Q: The target is large ribosomal subunit protein uL22 from Candidatus Portiera aleyrodidarum: MEVIAKLCGVRLSAQKARLVANQIRGKSVYKALEILKFSSKKAAYIIKKTLKSVISNAKNKGMKIEKLIIYRIWVNEGKSFKRILPRAKGRMDRILKRTCHINIIGK

The starting antibody Fv, numbered sequentially along each chain, is: VH: QVQLVQSGSELKKPGASVRISCKASGYTFTSYAMNWVRQAPGQGLEWMGWILTYLGESTYAQAFTGRFVFSLDTSVNTAYLQINSLEAGDTAVYYCARSDQNRPSALDYWGQGTLVTVSS VL: QSALTQPPSASGSPGQSVTISCTGTSSDVGFYYDVSWYQQHPGSAPKLIIYEVTKRASGVPDRFSGSKSGNTASLTVSGLQAEDEADYYCSSMGNNLYIVFGGGTKLTVL

Predicted starting complex, target first:
Amino acid sequence: MEVIAKLCGVRLSAQKARLVANQIRGKSVYKALEILKFSSKKAAYIIKKTLKSVISNAKNKGMKIEKLIIYRIWVNEGKSFKRILPRAKGRMDRILKRTCHINIIGK
Amino acid sequence: QVQLVQSGSELKKPGASVRISCKASGYTFTSYAMNWVRQAPGQGLEWMGWILTYLGESTYAQAFTGRFVFSLDTSVNTAYLQINSLEAGDTAVYYCARSDQNRPSALDYWGQGTLVTVSS
Amino acid sequence: QSALTQPPSASGSPGQSVTISCTGTSSDVGFYYDVSWYQQHPGSAPKLIIYEVTKRASGVPDRFSGSKSGNTASLTVSGLQAEDEADYYCSSMGNNLYIVFGGGTKLTVL
Repeated sequence: MEVIAKLCGVRLSAQKARLVANQIRGKSVYKALEILKFSSKKAAYIIKKTLKSVISNAKNKGMKIEKLIIYRIWVNEGKSFKRILPRAKGRMDRILKRTCHINIIGK
Repeated sequence: QVQLVQSGSELKKPGASVRISCKASGYTFTSYAMNWVRQAPGQGLEWMGWILTYLGESTYAQAFTGRFVFSLDTSVNTAYLQINSLEAGDTAVYYCARSDQNRPSALDYWGQGTLVTVSS
Repeated sequence: QSALTQPPSASGSPGQSVTISCTGTSSDVGFYYDVSWYQQHPGSAPKLIIYEVTKRASGVPDRFSGSKSGNTASLTVSGLQAEDEADYYCSSMGNNLYIVFGGGTKLTVL
């Protein structure tokens, strides 16, 4: 039995998210939470939220959380947005805000 | 240099079984998922499923949840496809193809294909 | 699972550009930035040419480019050459987490 959680449109680059995803792929949800808890990376906080959704969905299906593993985790690139920051004397800066989609399958 | 080398073509009768091998080299076998793709004569590509080499766990597309079995031998970096109770409709070329764990839909290297012919 | 919709054929003369479409739904092509394209010459295995909608695989010439708008992805082959004559398949991952291929397009170089 599989459970799925997604977090879409997150303000985080896919490259940074994939580094954290690689650290937890294939691990038990308890081991993964431990790894994410002690990481100072923004991506770890965000992926932890998605993993908690997997755990909640598994509980709703009556699955044993003790045996739940991260079967698959991957990150899709999302849209990038140009943001315009006003500067003094009428000048404008353009910055690129990256997003991604985080996907986790628990089993 | 990444290579996926498949076993040779097979001629089988209905009701028999066949096992296709896909030997990987040139990369860390357990860092990529192995996909199986079917192509019937004159037809398009059909994704059969994958096996996650770091877990040995398979996901099958709906049409392939019965008679088709994926397996691994990590000691020789080889994936296997077994087809049981062969039917004439199983006549096809079968490909193995790997995908990056972060890019599951991008099949970046393919085996040469194995033709299985099922005839009475 | 329904295949993604591709035209069954396309053609162009050497040096021209040809665009092949791949139409899915809001749940696959329209949702994710995760469309791949494969080239298959007769008698050969498919070869990945584009992944993540726009990224060229290693060794693929820059005359191959990909794009997407809404539920439709496109492969453009510019500066068409004889060796581009092949079958082309798109693929995407849907919300059910299955990979789905398009029906394929035979590209003829006139």

A: All structures, and all judgments of whether a swap helps, harms or preserves binding, are computed rather than measured.

Q: How does VL Y32M + VL D34S rank against the starting design?

A: About level in predicted binding. In CDR-L1, VL Y32 hydrogen bonds to target N103 and VL D34 to target N76, while neither replacement keeps a steady contact. Those bonds therefore seem to contribute little. The starting design stays.

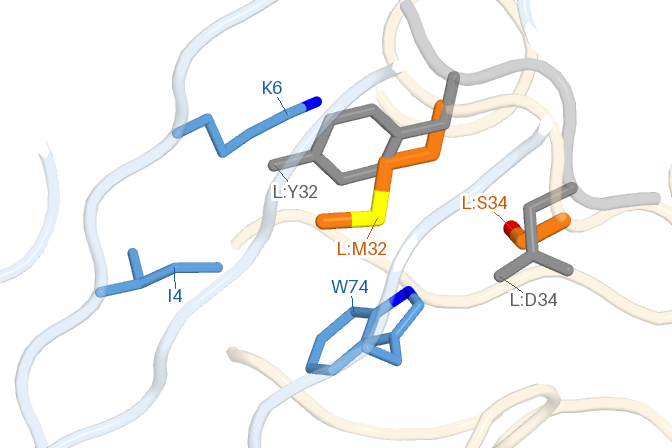
VL Y32M + VL D34S near target I4, K6 and W74, with the old binder laid onto the new pose, old side chains gray, new ones orange and target residues blue. These views use one predicted model apiece and draw its polar contacts as dashes; the description keeps to bonds found in a majority of the models.

Q: Does VH D100I weaken the interaction?

A: Yes, it is predicted to weaken it greatly. VH D100, in CDR-H3, only grazes target R72, yet with isoleucine the antibody cannot be placed confidently. So slight a contact does not explain the loss; the aspartate may help shape the loop.

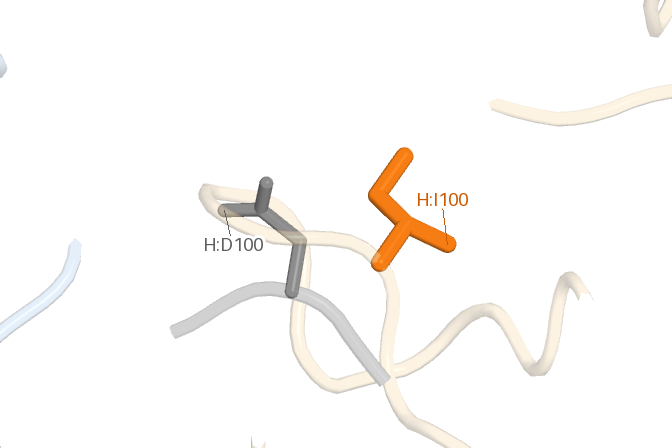
VH D100I laid onto the earlier design's pose, with no target residue close enough to draw.

Q: Is VH W50Q better, worse or a tie?

A: Better, by prediction, and it becomes the best design so far. The CDR-H2 tryptophan rests against target R72, whereas glutamine hydrogen bonds to it. An amide that accepts a bond from arginine may suit this spot better than a bulky ring. The gain comes even though VL L97 loses contact with target I4.

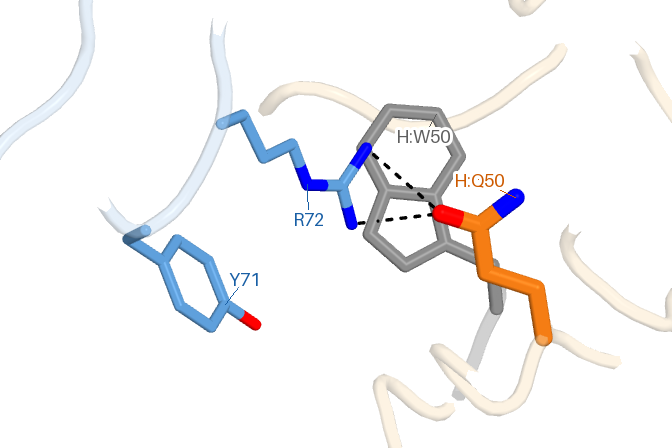
VH W50Q beside target Y71 and R72.

Q: Where does VH N102F + VL Y32N rank against the best design so far?

A: Far below it in predicted binding. VH N102, in CDR-H3, lies against target R18 and hydrogen bonds to target N22 and R25. VL Y32 now touches target W74 and bonds through its backbone to target N76. The variant has no reliable pose. Phenylalanine cannot reproduce the amide's bonds, a plausible cause, but this trial does not separate the swaps.

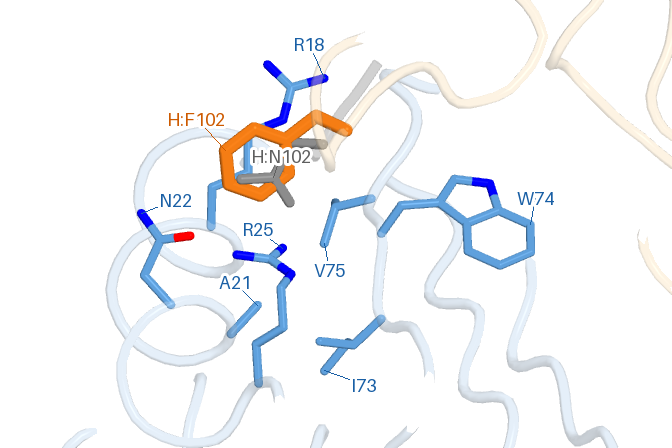
VH N102F among target residues including R18, N22 and R25.

Q: Does VL F31H + VL L97Y loosen the interaction?

A: No, the predicted interaction tightens greatly, and both swaps are carried forward. In CDR-L3, VL Y97 keeps the leucine's contact with target I105 and adds a hydrogen bond to target E2. In CDR-L1, VL H31 gives up the phenylalanine's contact with target K6, and VL Y32 leaves target W74. Tyrosine's pairing of a ring for packing with a hydroxyl for bonding may explain the gain, though neither swap is tested alone.

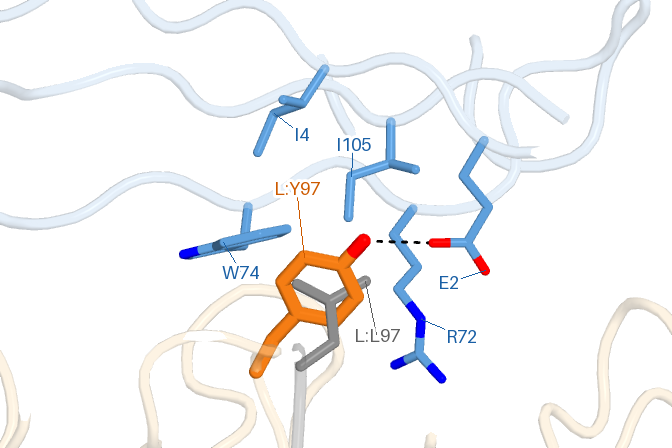
VL L97Y with target E2, I4, R72, W74 and I105.

Q: Which label fits VH N102E: better, worse or tie?

A: Worse, by a large predicted margin. Glutamate still touches target R18 and hydrogen bonds to target N22, but loses the asparagine's bond to target R25. New bonds appear, from its backbone to target R18, from the VH Q101 backbone to target R25, and from VL D34 to target N76. The contacts thus do not readily explain the drop. Perhaps a longer, charged side chain is costly to bury here.

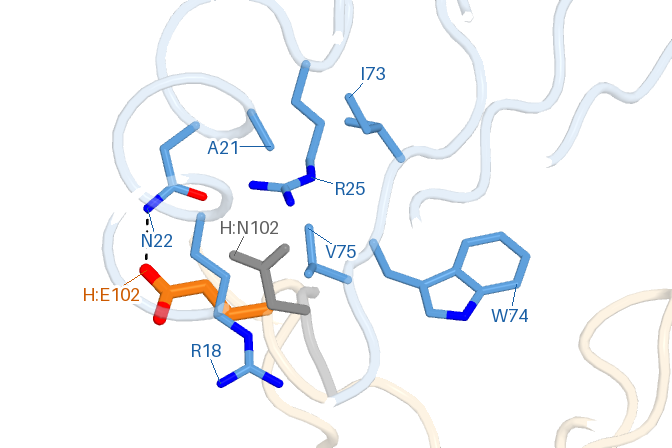
VH N102E with nearby target residues, including R18, N22 and R25.

Q: How does VH Q50W + VH Q101F + VL D34S compare with the best design so far?

A: Its predicted binding is far below. VH W50 trades the hydrogen bond to target R72 for packing, and VH T59 loses its bond to target Y71, although VL Y97 gains contact with target I4 and W74. VH F101 lies against target R25 as the glutamine does, and VL S34, like the aspartate, only brushes target N76. Undoing the helpful VH W50Q is a likely contributor, but the other swaps cannot be cleared.

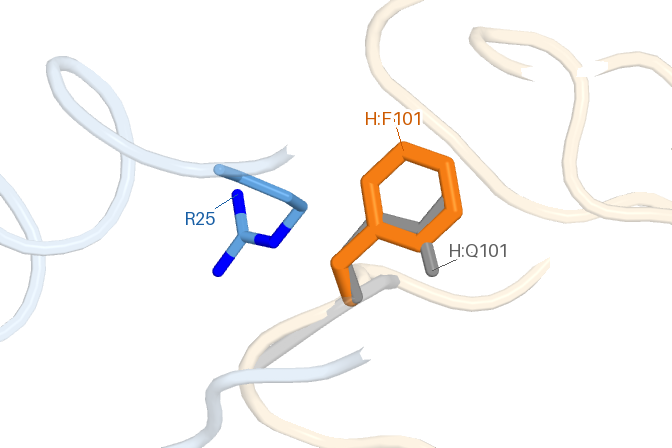
VH Q101F beside target R25.

Q: Is the interaction weaker with VL Y33L + VL E52Y?

A: Yes, it is predicted to be weaker. VL Y33 sits against target N76 and H101, while leucine merely skims target E77. In CDR-L2, VL E52 forms a salt bridge with target R18, which tyrosine replaces with faint contacts to target R18, V75, N76 and E77. Either the lost packing or the lost charge pair could be responsible.

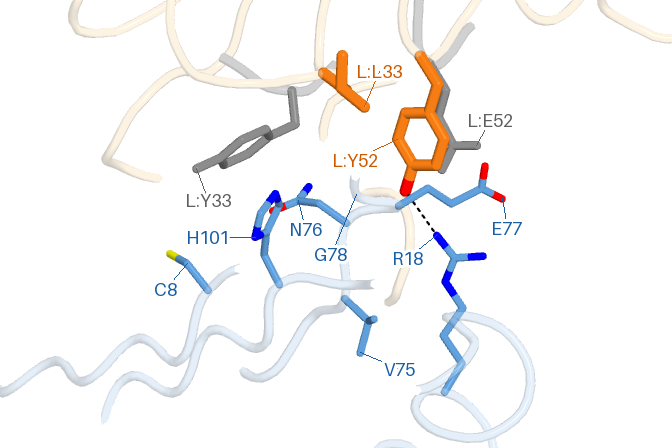
VL Y33L + VL E52Y near target R18, N76, E77 and H101.

Q: Would you call VH N102R better, worse or a tie?

A: Much worse, as modelled. Arginine presses against target R18 and N22 and makes a backbone-to-backbone bond with target V75, while the VH Q101 backbone bonds to target R25. However, the asparagine's hydrogen bonds to target N22 and R25 disappear. Since either charge does badly here, the site probably favors a small, neutral amide.

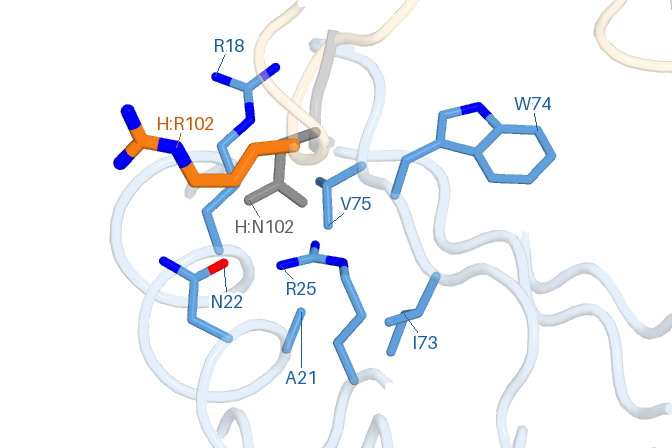
VH N102R among target residues including R18, N22, R25 and V75.

Q: Where would you place VH L52F + VL E52L?

A: Far below the best design so far in predicted binding, with no dependable pose. VH L52, in CDR-H2, nestles against target Y71 and R72, where phenylalanine might be too bulky. Leucine at VL 52 cannot form the salt bridge to target R18. Their shares of the loss are unknown.

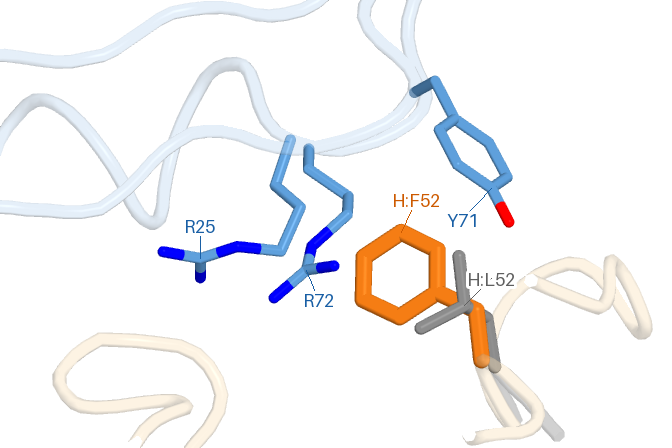
VH L52F near target R25, Y71 and R72.

Q: Does VL Y33L alone weaken the interaction?

A: No, predicted binding is essentially unaffected, and the best design so far keeps its tyrosine. Leucine loses the contacts with target N76 and H101 at little apparent cost. That points to VL E52Y as the likelier cause of the drop when the two swaps are paired.

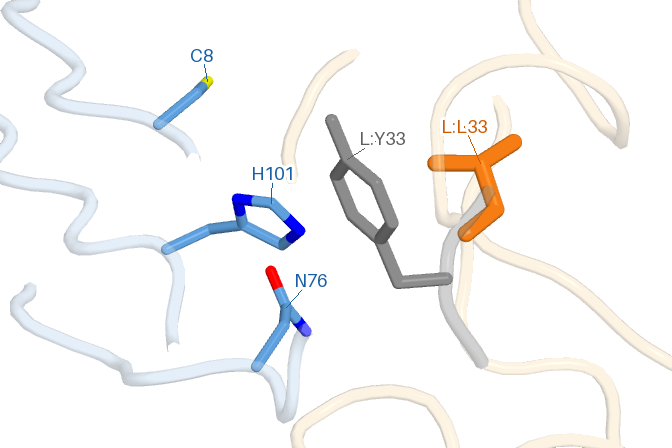
VL Y33L near target C8, N76 and H101.

Q: Better, worse or tie for VH Q101R + VH N102Y?

A: Much worse in the prediction, which yields no trustworthy pose. VH Q101 lies against target R25, so arginine there could bring like charges together. Tyrosine at VH 102 puts a large ring where asparagine fits among target R18, N22 and R25. Crowding would agree with the other trials at that position, though neither swap is isolated.

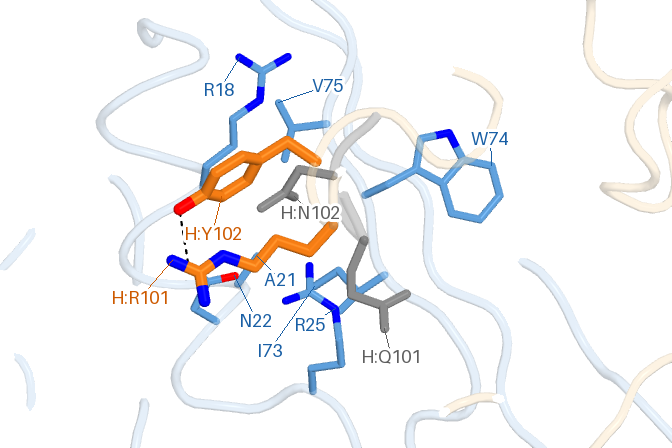
VH Q101R + VH N102Y near target R18, N22 and R25.

Q: How should VH L52M + VH R103E be ranked?

A: Far below the best design so far in computed binding. Methionine keeps the leucine's contacts with target Y71 and R72. VH R103, in CDR-H3, rests against target R18 despite their like charges, and glutamate turns this into a salt bridge. That looks favorable, so the contacts do not explain the result. A new charge pair is no guarantee of a better design.

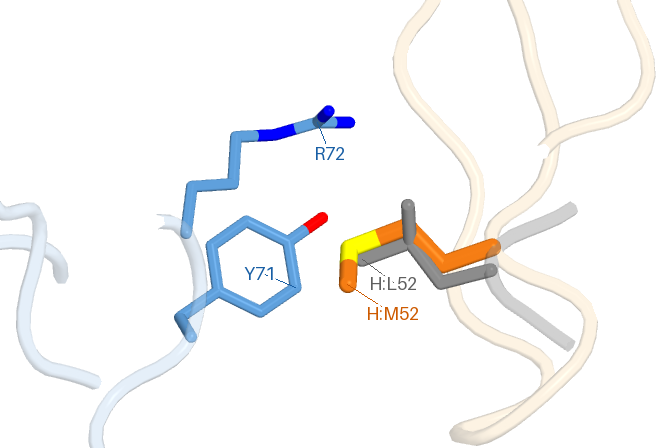
VH L52M beside target Y71 and R72.

Q: Does VH Q101F + VL G30D + VL Y32L weaken binding?

A: No, binding is predicted to tighten, and all three swaps enter the best design so far. VH F101 keeps the contact with target R25, where an aromatic face could suit the arginine's flat, charged group. Neither CDR-L1 position holds a steady contact before or after. Nearby, VH N102 gains a hydrogen bond to the backbone of target V75, and VH R103 stops leaning on target R18. CDR-H3 may be settling more favorably, but no single swap can take the credit.

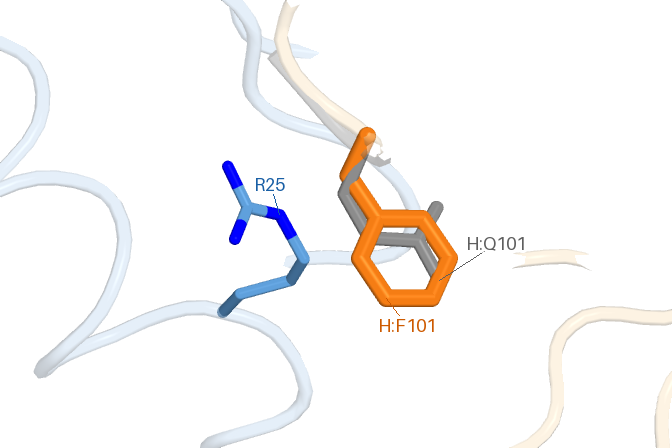
VH Q101F next to target R25.

Q: How would you tag VH F101Y + VL E52P + VL Y97V: better, worse or tie?

A: Worse, according to the prediction. VH Y101 still meets target R25, but VL P52 loses the salt bridge to target R18. VL V97 touches target R72 and W74, giving up the tyrosine's bond to target E2 and its packing with target E2, Y71 and I105. VH N102 also loses its bond to target V75, while VH R103 returns to target R18. The lost polar contacts plausibly matter, in unknown proportions.

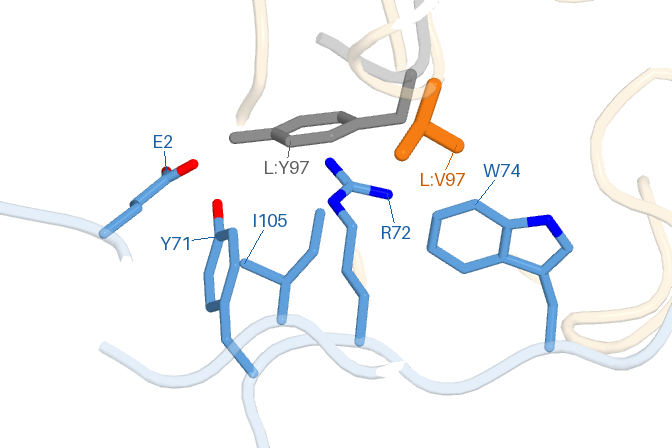
VL Y97V with target E2, Y71, R72, W74 and I105.

Q: Where does VL E52Q stand against the best design so far?

A: Far below it in predicted binding. Glutamine is nearly the same size but uncharged, and it makes only glancing contact with target R18 and E77. This single swap suggests that the salt bridge to target R18 is worth much more than relief from the like charge of target E77.

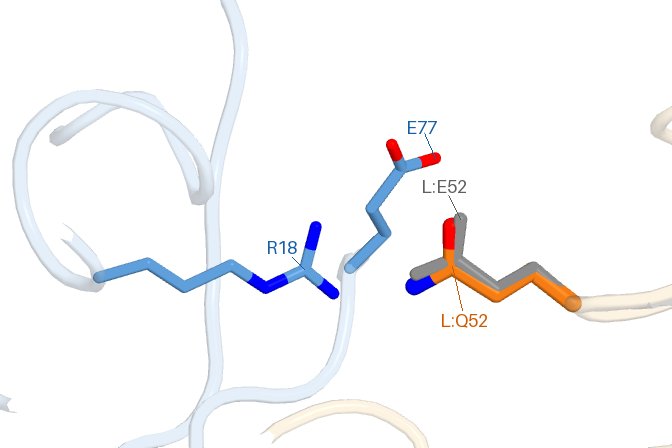
VL E52Q with target R18 and E77.

Q: Which design is best overall?

A: The one carrying VH W50Q + VH Q101F + VL G30D + VL F31H + VL Y32L + VL L97Y. It is predicted to bind far better than the start, with a confidently modelled interface.

Its sequence is: VH: QVQLVQSGSELKKPGASVRISCKASGYTFTSYAMNWVRQAPGQGLEWMGQILTYLGESTYAQAFTGRFVFSLDTSVNTAYLQINSLEAGDTAVYYCARSDFNRPSALDYWGQGTLVTVSS VL: QSALTQPPSASGSPGQSVTISCTGTSSDVDHLYDVSWYQQHPGSAPKLIIYEVTKRASGVPDRFSGSKSGNTASLTVSGLQAEDEADYYCSSMGNNYYIVFGGGTKLTVL

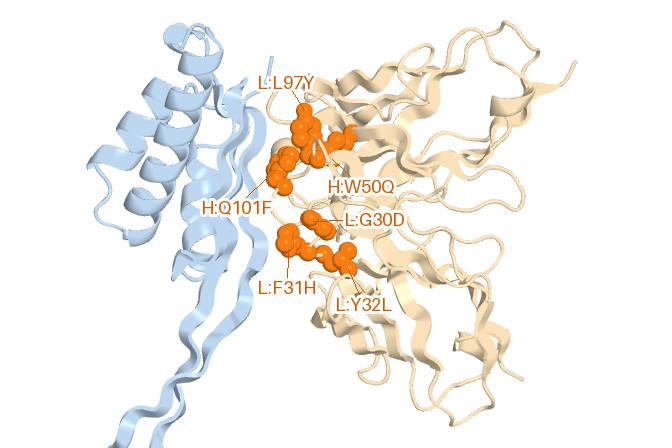
The whole final complex, with the target pale blue, the binder pale orange and side chains that differ from the start as orange spheres.

Q: What does this target want from a binder?

A: Around target R18 and N22, on a helix, the predictions favor a small neutral amide at VH 102 and a negative charge at VL 52. Single swaps support both. Along the strand bearing target Y71 and R72, they favor hydrogen-bonding glutamine over tryptophan at VH 50.

Evidence from combined swaps is less direct. It favors tyrosine at VL 97, reaching target E2 and I105, and is compatible with phenylalanine at VH 101 against target R25 and leucine at VH 52 against target Y71 and R72. Other contacts remain untested, including VH Y54, VH L55 and VH T59 around target Y71, VL M93 on target W74, and the salt bridges from VH E57 to target K107 and VL K55 to target E77. CDR-L1 appears comparatively tolerant.

The predictions argue against charge or bulk at VH 102, against neutralizing VL E52, and against isoleucine in place of VH D100, however little that aspartate touches the target.